The target is a NUDIX domain-containing protein from Sphingobacteriales bacterium UPWRP_1, possibly just one domain of it. The site combines a helix, a neighbouring strand and the loops around them, and the binder is a nanobody. All structures and binding effects described here come from computation, and none should be taken as a laboratory result.

Target sequence: MKLNSIHTCTVSLILESNGKILLLKRPRKKGGNYSLVGGRVEPTESVTHALIREAYEEAGIILQHEDLRMVHAMHRQKNDESIIHFFFHATRWSGTILNKEPEKCDRLEWFEMNELPVNTTSAVMLAVILFQQGITYSEFNWKYPENVWSSAPPAKGLK

Starting nanobody: QVQLQESGGGLVQAGGSLRLSCAASRSDFSIFKSNWYRQPPGMQRELVATIINERNINYADSVKGRFTISRDRARNTVYLQMNSLKPEDTGVYYCNANLFSITGVVAGEYWGQGTQVTVSS

This is the structural model for those sequences.
């Protein structure tokens, strides 16, 4: 592999109502975990456009750009894939929330932020925790070179 | 580098008790999700218990009522209290935890090296 700059971009919605957030349960064949509404950002769309599209396609949620706040960015390493994952918070929306993709989603459910199900994906659980603490950035599952946190900067050309 | 360390394994007679501990090696990290797995001799590793917090706990059916998972946030330690032990509970027990640093920048899933539990009949 000689590609040095390819990152997958993903986006997720923290939709909050009365102290609860909306989670999406995936079918058992897709792991059976709870996660957030969202998906991959396609090459021809912006991050917020992707989120607005995914929210409607998955759950019938109608979002406006002005109702979205980016609250966390997570740089994840997953299965040799490098992912930049944006999390947006919204407390206003329209439309009727319903499961519009039953082959990809068992159900949509509201949970208290401090009582997420044990089978919530770890990345989502961390993002919600850090959002509640006002922390806007994390790196998830990266392996760091031995000296990355030392008093000296990494040597030029470390691969 | 943060690490997880298990302790508390050993040899015990059937009906006995053991308490396993799993601690993060650095105080500037927090555990936000933790699991105990076990690997019986000649078998695949299986999930035993999961804890998010005191209200979000799951157990495998084979250990319900006998095992209790708990967490001490101040000590950054997760415990597995194992009572009424059976020979079937014999195996290597692995701690698995998701951690994040105080700043949130370093986060991820970590595994301990395992601790042997042997239950004699």
């Amino acid at each position: 592999m000689k590609l040095n700059s390819i990152h997958t971009c993903t986006v997720s919605l923290i939709l909050e109502s009365n102290g609860k957030i909306l989670l999406l349960k995936r079918p058992r064949k897709k792991g059976g975990n709870y996660s957030l509404v969202g998906g991959r950002v396609e090459p021809t769309e912006s991050v917020t456009h992707a989120l607005i599209r995914e929210a409607y396609e998955e759950a019938g949620i109608i979002l406006q750009h002005e109702d979205l706040r980016m609250v966390h960015a997570m740089h994840r390493q997953k299965n040799d894939e490098s992912i930049i994952h944006f999390f947006f918070h919204a407390t206003r929306w329209s439309g009727t929330i319903l499961n519009k993709e039953p082959e990809k989603c068992d159900r949509l459910e509201w949970f208290e932020m401090n009582e997420l199900p044990v089978n919530t994906t770890s990345a989502v659980m961390l993002a919600v925790i850090l959002f509640q603490q006002g922390i806007t950035y994390s790196e998830f599952n990266w392996k760091y070179p031995e000296n990355v946190w030392s008093s000296a900067p990494p040597a030029k050309g470390l691969k | 580098q943060v690490q997880l360390q298990e302790s508390g394994g050993g040899l015990v007679q059937a009906g006995g008790s053991l308490r396993l501990s799993c601690a993060a090696s650095r105080s500037d990290f927090s555990i936000f999700k933790s699991n105990w797995y076990r690997q019986p001799p000649g078998m695949q590793r299986e999930l035993v218990a999961t804890i998010i917090n005191e209200r979000n706990i799951n157990y495998a059916d084979s250990v319900k009522g006998r095992f209790t998972i708990s967490r001490d946030r101040a000590r950054n330690t997760v415990y597995l209290q194992m009572n009424s032990l059976k020979p079937e509970d014999t195996g290597v027990y692995y701690c698995n935890a998701n951690l994040f640093s105080i700043t949130g920048v370093v986060a991820g899933e970590y595994w301990g090296q395992g601790t042997q539990v042997t239950v004699s009949s």

Residues are numbered sequentially along each chain, without an antibody numbering scheme. At the start, the binder's F32 and F100 rest on the target helix around L126. Its CDR2 meets the target loop from N114 to V118, while CDR3 pairs backbone to backbone with the target's E139 and N141. Each candidate adds two replacements to the incumbent, the best design so far.

The first candidate combines N to L at position 53 with A to G at position 107, and is predicted to bind far more weakly than the starting design. The binder's N53 had hydrogen-bonded to the target's N114 backbone, and A107 had paired with the target's E139 and N141 while touching F140. No reliable bound arrangement emerges, so the loss cannot be traced to either replacement.

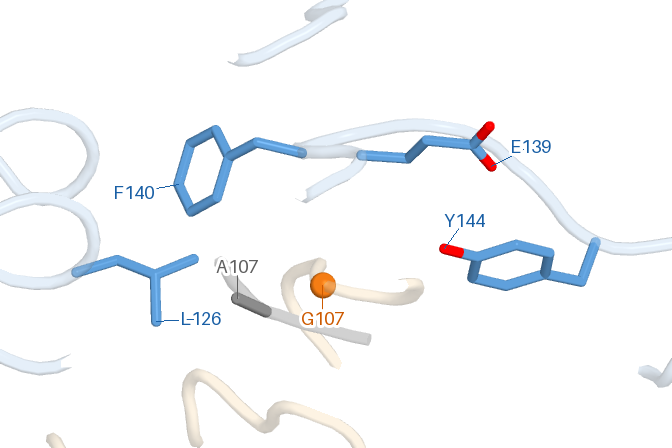
A to G at position 107 near the target's L126, E139 and F140, with the old side chain gray, the new one orange and target residues blue. Only one of the repeated predictions is pictured each time, with dashes for its possible hydrogen bonds; a bond that most other predictions lack is treated as absent in the text.

With N to S at position 98 and T to V at position 103, predicted binding is severely impaired. Serine keeps the hydrogen bond to the target's S122, and valine gives up only a faint contact with the target's I135 and Y137. Elsewhere, the binder's R55 loses its salt bridge to the target's E115, and F100 leaves the target's I129. The small local changes hardly explain so large a drop.

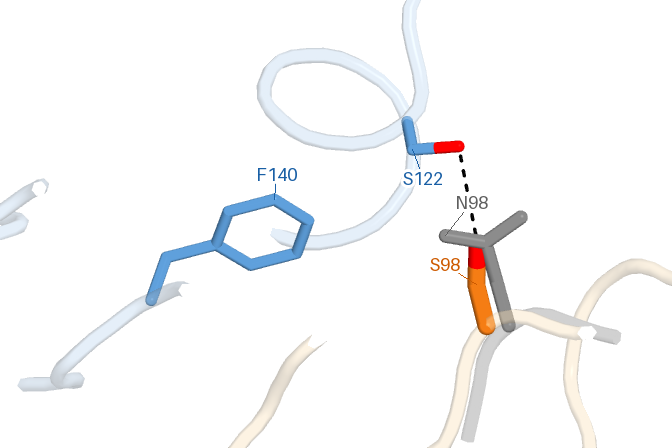
N to S at position 98, beside the target's S122 and F140.

The candidate with K to R at position 33 and V to L at position 105 is modelled as affinity-enhancing. Lysine had hydrogen-bonded to the target's V118 backbone. Arginine keeps that bond, adds bonds to the T120 backbone and S122, and lies against M125. Its broad guanidinium group can donate to several oxygens at once, which plausibly suits this junction of loop and helix. The binder's L105 trades a backbone bond with the target's E139 for packing against Y137. The credit cannot be divided, and both replacements enter the new incumbent.

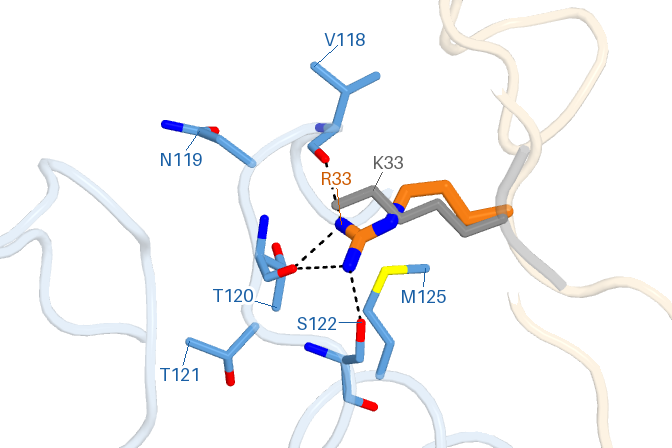
K to R at position 33, with the target's V118, T120, S122 and M125.

For F to W at position 32 with F to M at position 100, the expected strength of binding shrinks sharply. Both phenylalanines had covered the target's L126 and I129, and the candidate has no dependable pose. Tryptophan may be too bulky, or methionine too flexible, for this hydrophobic helix face.

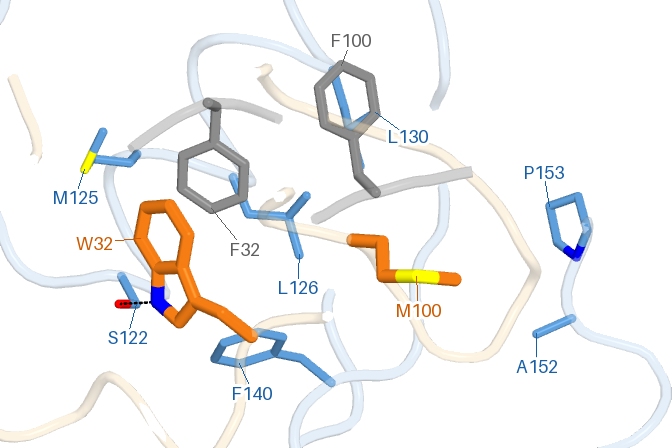
F to W at position 32 and F to M at position 100, near the target's M125, L126 and L130.

The candidate carrying G to L at position 104 and A to G at position 107 is predicted to perform better than the incumbent. Leucine packs against the target's W149, where glycine had offered a backbone bond to E139. The binder's G107 gives up the target's F140 but keeps its backbone pairing.

The pose shifts, bringing the binder's F29, F100 and I102 onto the target's W149, S138 and I135 respectively, while F100 leaves I129 and L105 leaves Y137. Covering the tryptophan may help, as may letting CDR3 settle closer to the strand. Both replacements are carried forward. Glycine 107 also appeared in the first candidate, a reminder that a replacement's companions matter.

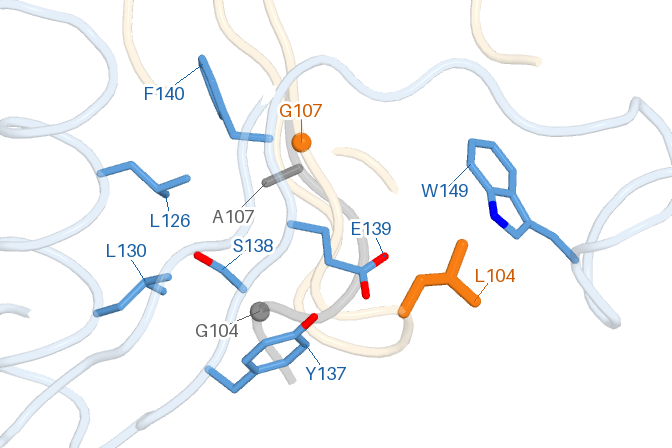
G to L at position 104 and A to G at position 107, with the target's E139, F140 and W149.

After R to G at position 26 and F to Y at position 29, predicted affinity roughly holds. Both original residues touch the target's W149. Tyrosine preserves its contact and glycine does not, suggesting that the arginine is dispensable. The incumbent stays.

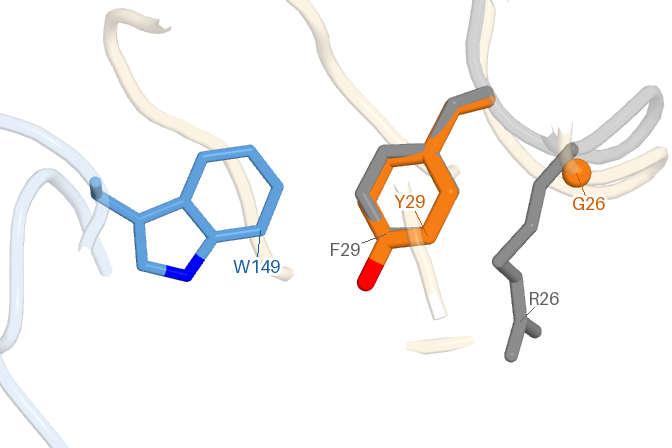
R to G at position 26 and F to Y at position 29 by the target's W149, with the old binder overlaid on the new pose.

A candidate with L to N at position 105 and G to N at position 108 is expected to bind more weakly than the incumbent. Position 105 retains the backbone bond to the target's E139 that the incumbent has there. The binder's N108 reaches the target's N141 and the W142 backbone, which glycine scarcely approached, but the binder's E109 loses its bond to N141. The new contacts may come at the expense of the existing pairing.

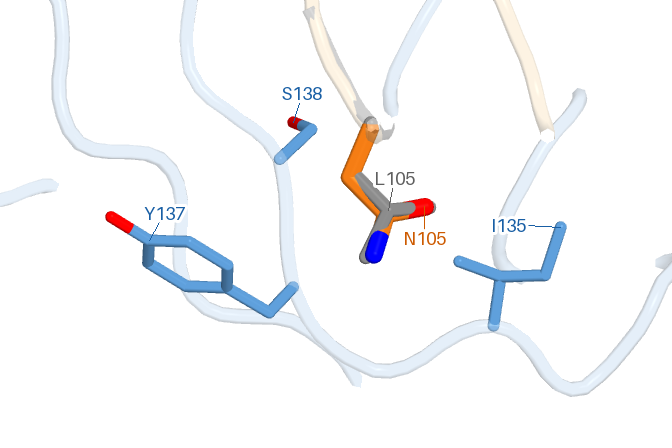
L to N at position 105, near the target's I135, Y137 and S138.

With R to K at position 33 and G to A at position 107, both reversions, modelled binding is impaired. Lysine bonds to the target's V118 and T120 backbones but misses S122 and M125. Alanine regains the target's F140, while the binder's F100 leaves S138. This supports the arginine and glycine as a pair without separating their contributions.

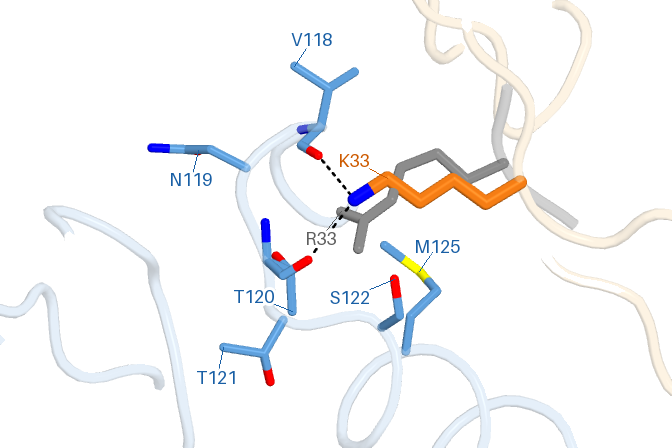
R to K at position 33, with the target's V118, T120, S122 and M125.

The combination of N to L at position 98 and L to V at position 104 is predicted to be about affinity-preserving, so it is not adopted. Leucine exchanges the hydrogen bond to the target's S122 for packing against M125, L126 and F140, while the binder's F32 loses M125 and L126. Hydrophobic contact seems to be redistributed more than added. Valine still reaches the target's W149.

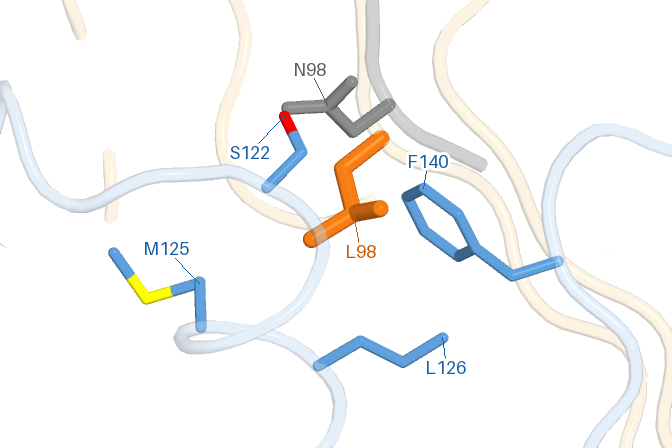
N to L at position 98, among the target's S122, M125, L126 and F140.

For F to L at position 32 with N to H at position 56, the computed strength of binding falls. Leucine only grazes the helix where phenylalanine covered the target's M125, L126 and I129. Histidine keeps the bond to the target's L116 backbone and adds packing from E115 to P117. The missing phenyl ring is therefore the likelier cause.

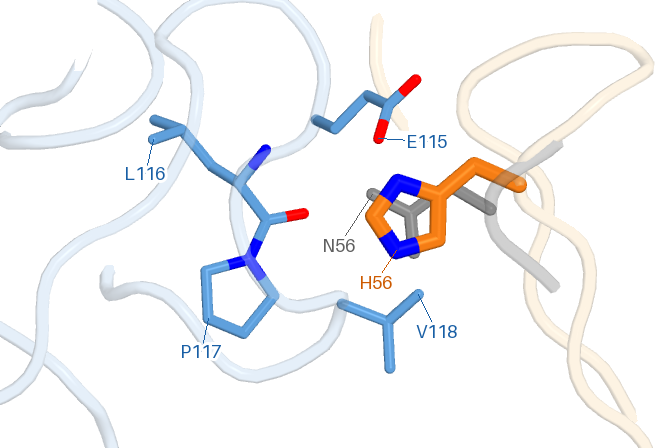
N to H at position 56, against the target's E115, L116 and P117.

The candidate with R to F at position 33 and G to D at position 108 is predicted to perform far worse than the incumbent. Phenylalanine touches the target's S122, M125 and I129 but cannot make arginine's hydrogen bonds. Aspartate gains a salt bridge to the target's K143, yet the pose shifts, and the binder's N98 and E109 lose their bonds to the target's S122 and N141. The new contacts apparently cannot repay those losses.

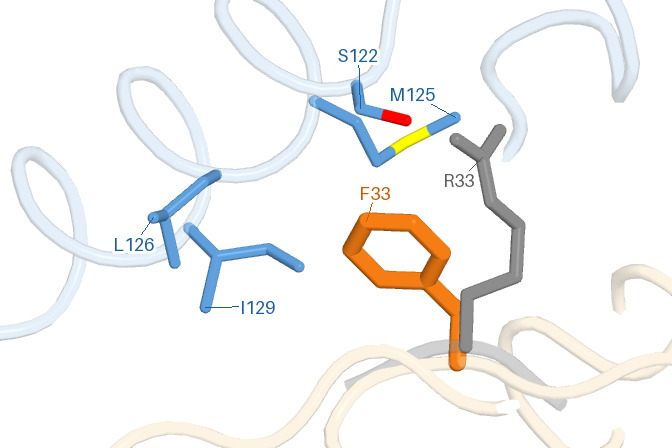
R to F at position 33 near the target's S122, M125 and I129, with the old binder overlaid on the new pose.

Following N to D at position 98 and I to P at position 102, expected affinity is about level, and the incumbent remains. Aspartate preserves the bond to the target's S122, while proline drops the contact with I135, which thus looks nonessential. Since position 98 accepts both leucine and aspartate, the earlier serine candidate's loss may owe more to valine 103, though neither is tested alone.

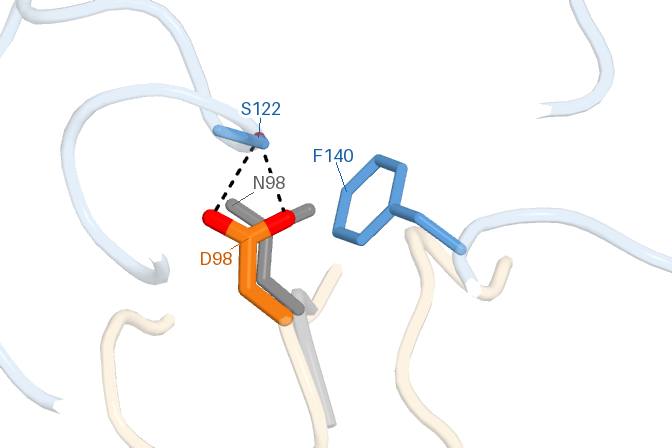
N to D at position 98, beside the target's S122 and F140.

With R to K at position 26 and G to N at position 107, the binder is predicted to bind much more weakly. Lysine loses the target's W149, but so did glycine at little apparent cost, which points toward position 107. There asparagine presses against the target's L126 and F140, while the binder's L105 loses its bond to the target's E139 and F29 leaves W149. A side chain here may wedge CDR3 out of position.

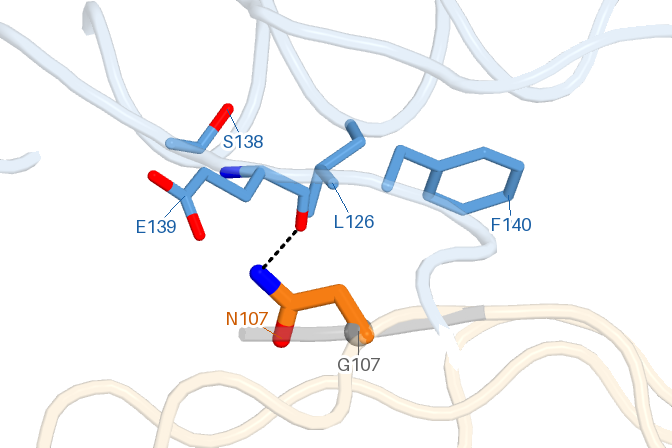
G to N at position 107, with the target's L126, E139 and F140.

For R to G at position 33 together with G to S at position 107, computed binding is heavily impaired. Glycine removes all of arginine's contacts, and the binder's F32 and I52 lose the target's M125 and V118 respectively. Serine keeps the strand pairing and adds contacts with the target's L126 and E139. The emptied position 33 is a plausible cause, though crowding at 107 may contribute.

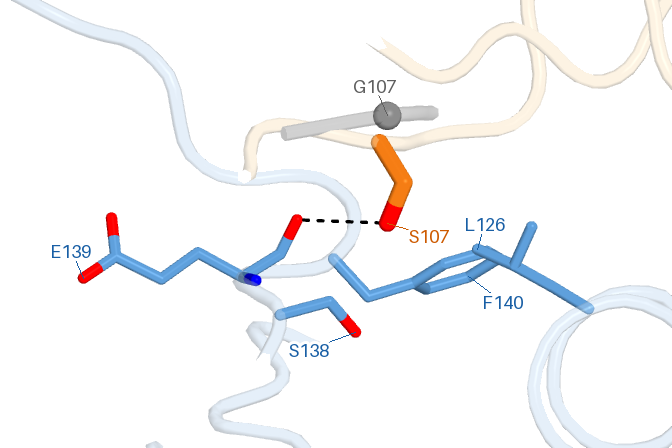
G to S at position 107, with the target's L126, E139 and F140.

The pairing of N to D at position 53 and V to P at position 106 is modelled as strongly affinity-lowering. The binder's N53 had only brushed the target's N114, whereas V106 had packed against Y144 and W149. No trustworthy pose is found. Proline could distort the pairing segment of CDR3, but both candidates altering position 53 lose their pose, so that position is also suspect.

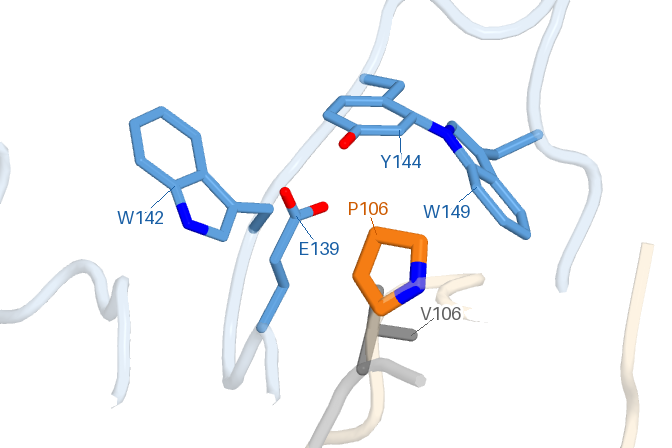
V to P at position 106, near the target's E139, Y144 and W149.

With F to R at position 32 and R to F at position 55, the predicted strength of binding shrinks greatly. Arginine merely skims the target's I129 and Q133, giving up phenylalanine's hold on the helix. The binder's F55 makes no lasting contact where arginine had a salt bridge with the target's E115. Each replacement appears mismatched, placing charge by a greasy surface or a nonpolar ring by an acid.

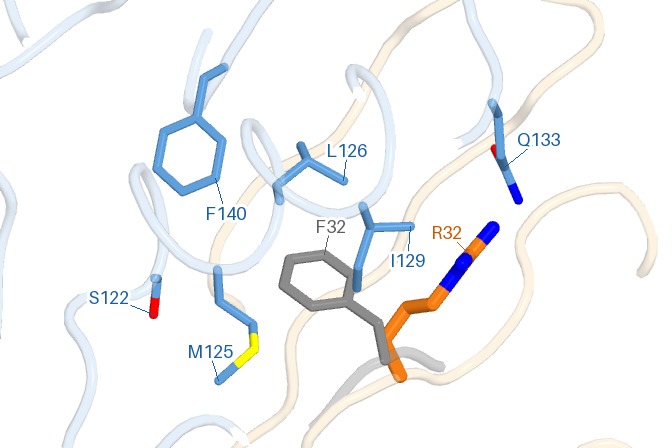
F to R at position 32, near the target's M125, L126, I129 and Q133.

The best design is the incumbent, carrying K to R at position 33, G to L at position 104, V to L at position 105 and A to G at position 107. Its modelled interface is confident, and it is predicted to bind far more strongly than the start.

Final nanobody: QVQLQESGGGLVQAGGSLRLSCAASRSDFSIFRSNWYRQPPGMQRELVATIINERNINYADSVKGRFTISRDRARNTVYLQMNSLKPEDTGVYYCNANLFSITLLVGGEYWGQGTQVTVSS

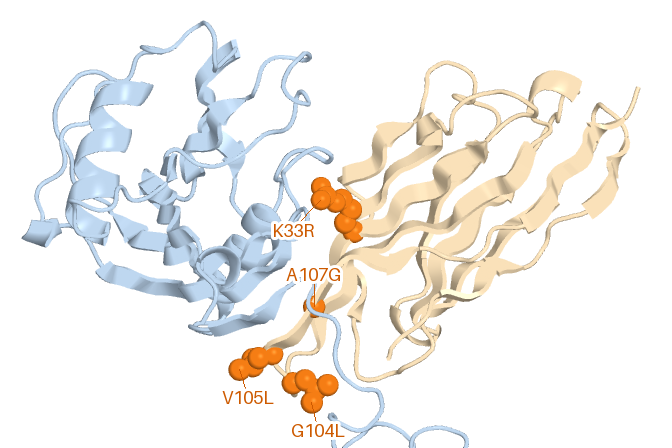
The final complex, with the target pale blue, the binder pale orange and side chains that differ from the start as orange spheres.

The predictions favor phenylalanines at binder positions 32 and 100 over the target's hydrophobic helix, and arginine at 33 to bond with the target's V118, T120 and S122. They favor keeping arginine 55 opposite the target's E115. In CDR3, they favor glycine at 107, intact backbone pairing with the target's E139 and N141, and aliphatic side chains at 104 and 106 against its W149. Binder positions 26, 98 and 102 appear more forgiving.

Candidates fare worse in the predictions when they give up phenylalanine 32 or arginine 33, restore a side chain at 107, or replace glycine 108. Changes at 53, valine at 103 and proline at 106 also call for caution. Because replacements come in pairs, these preferences are inferences, but they suggest that this target offers little reward for a new contact that displaces an established one.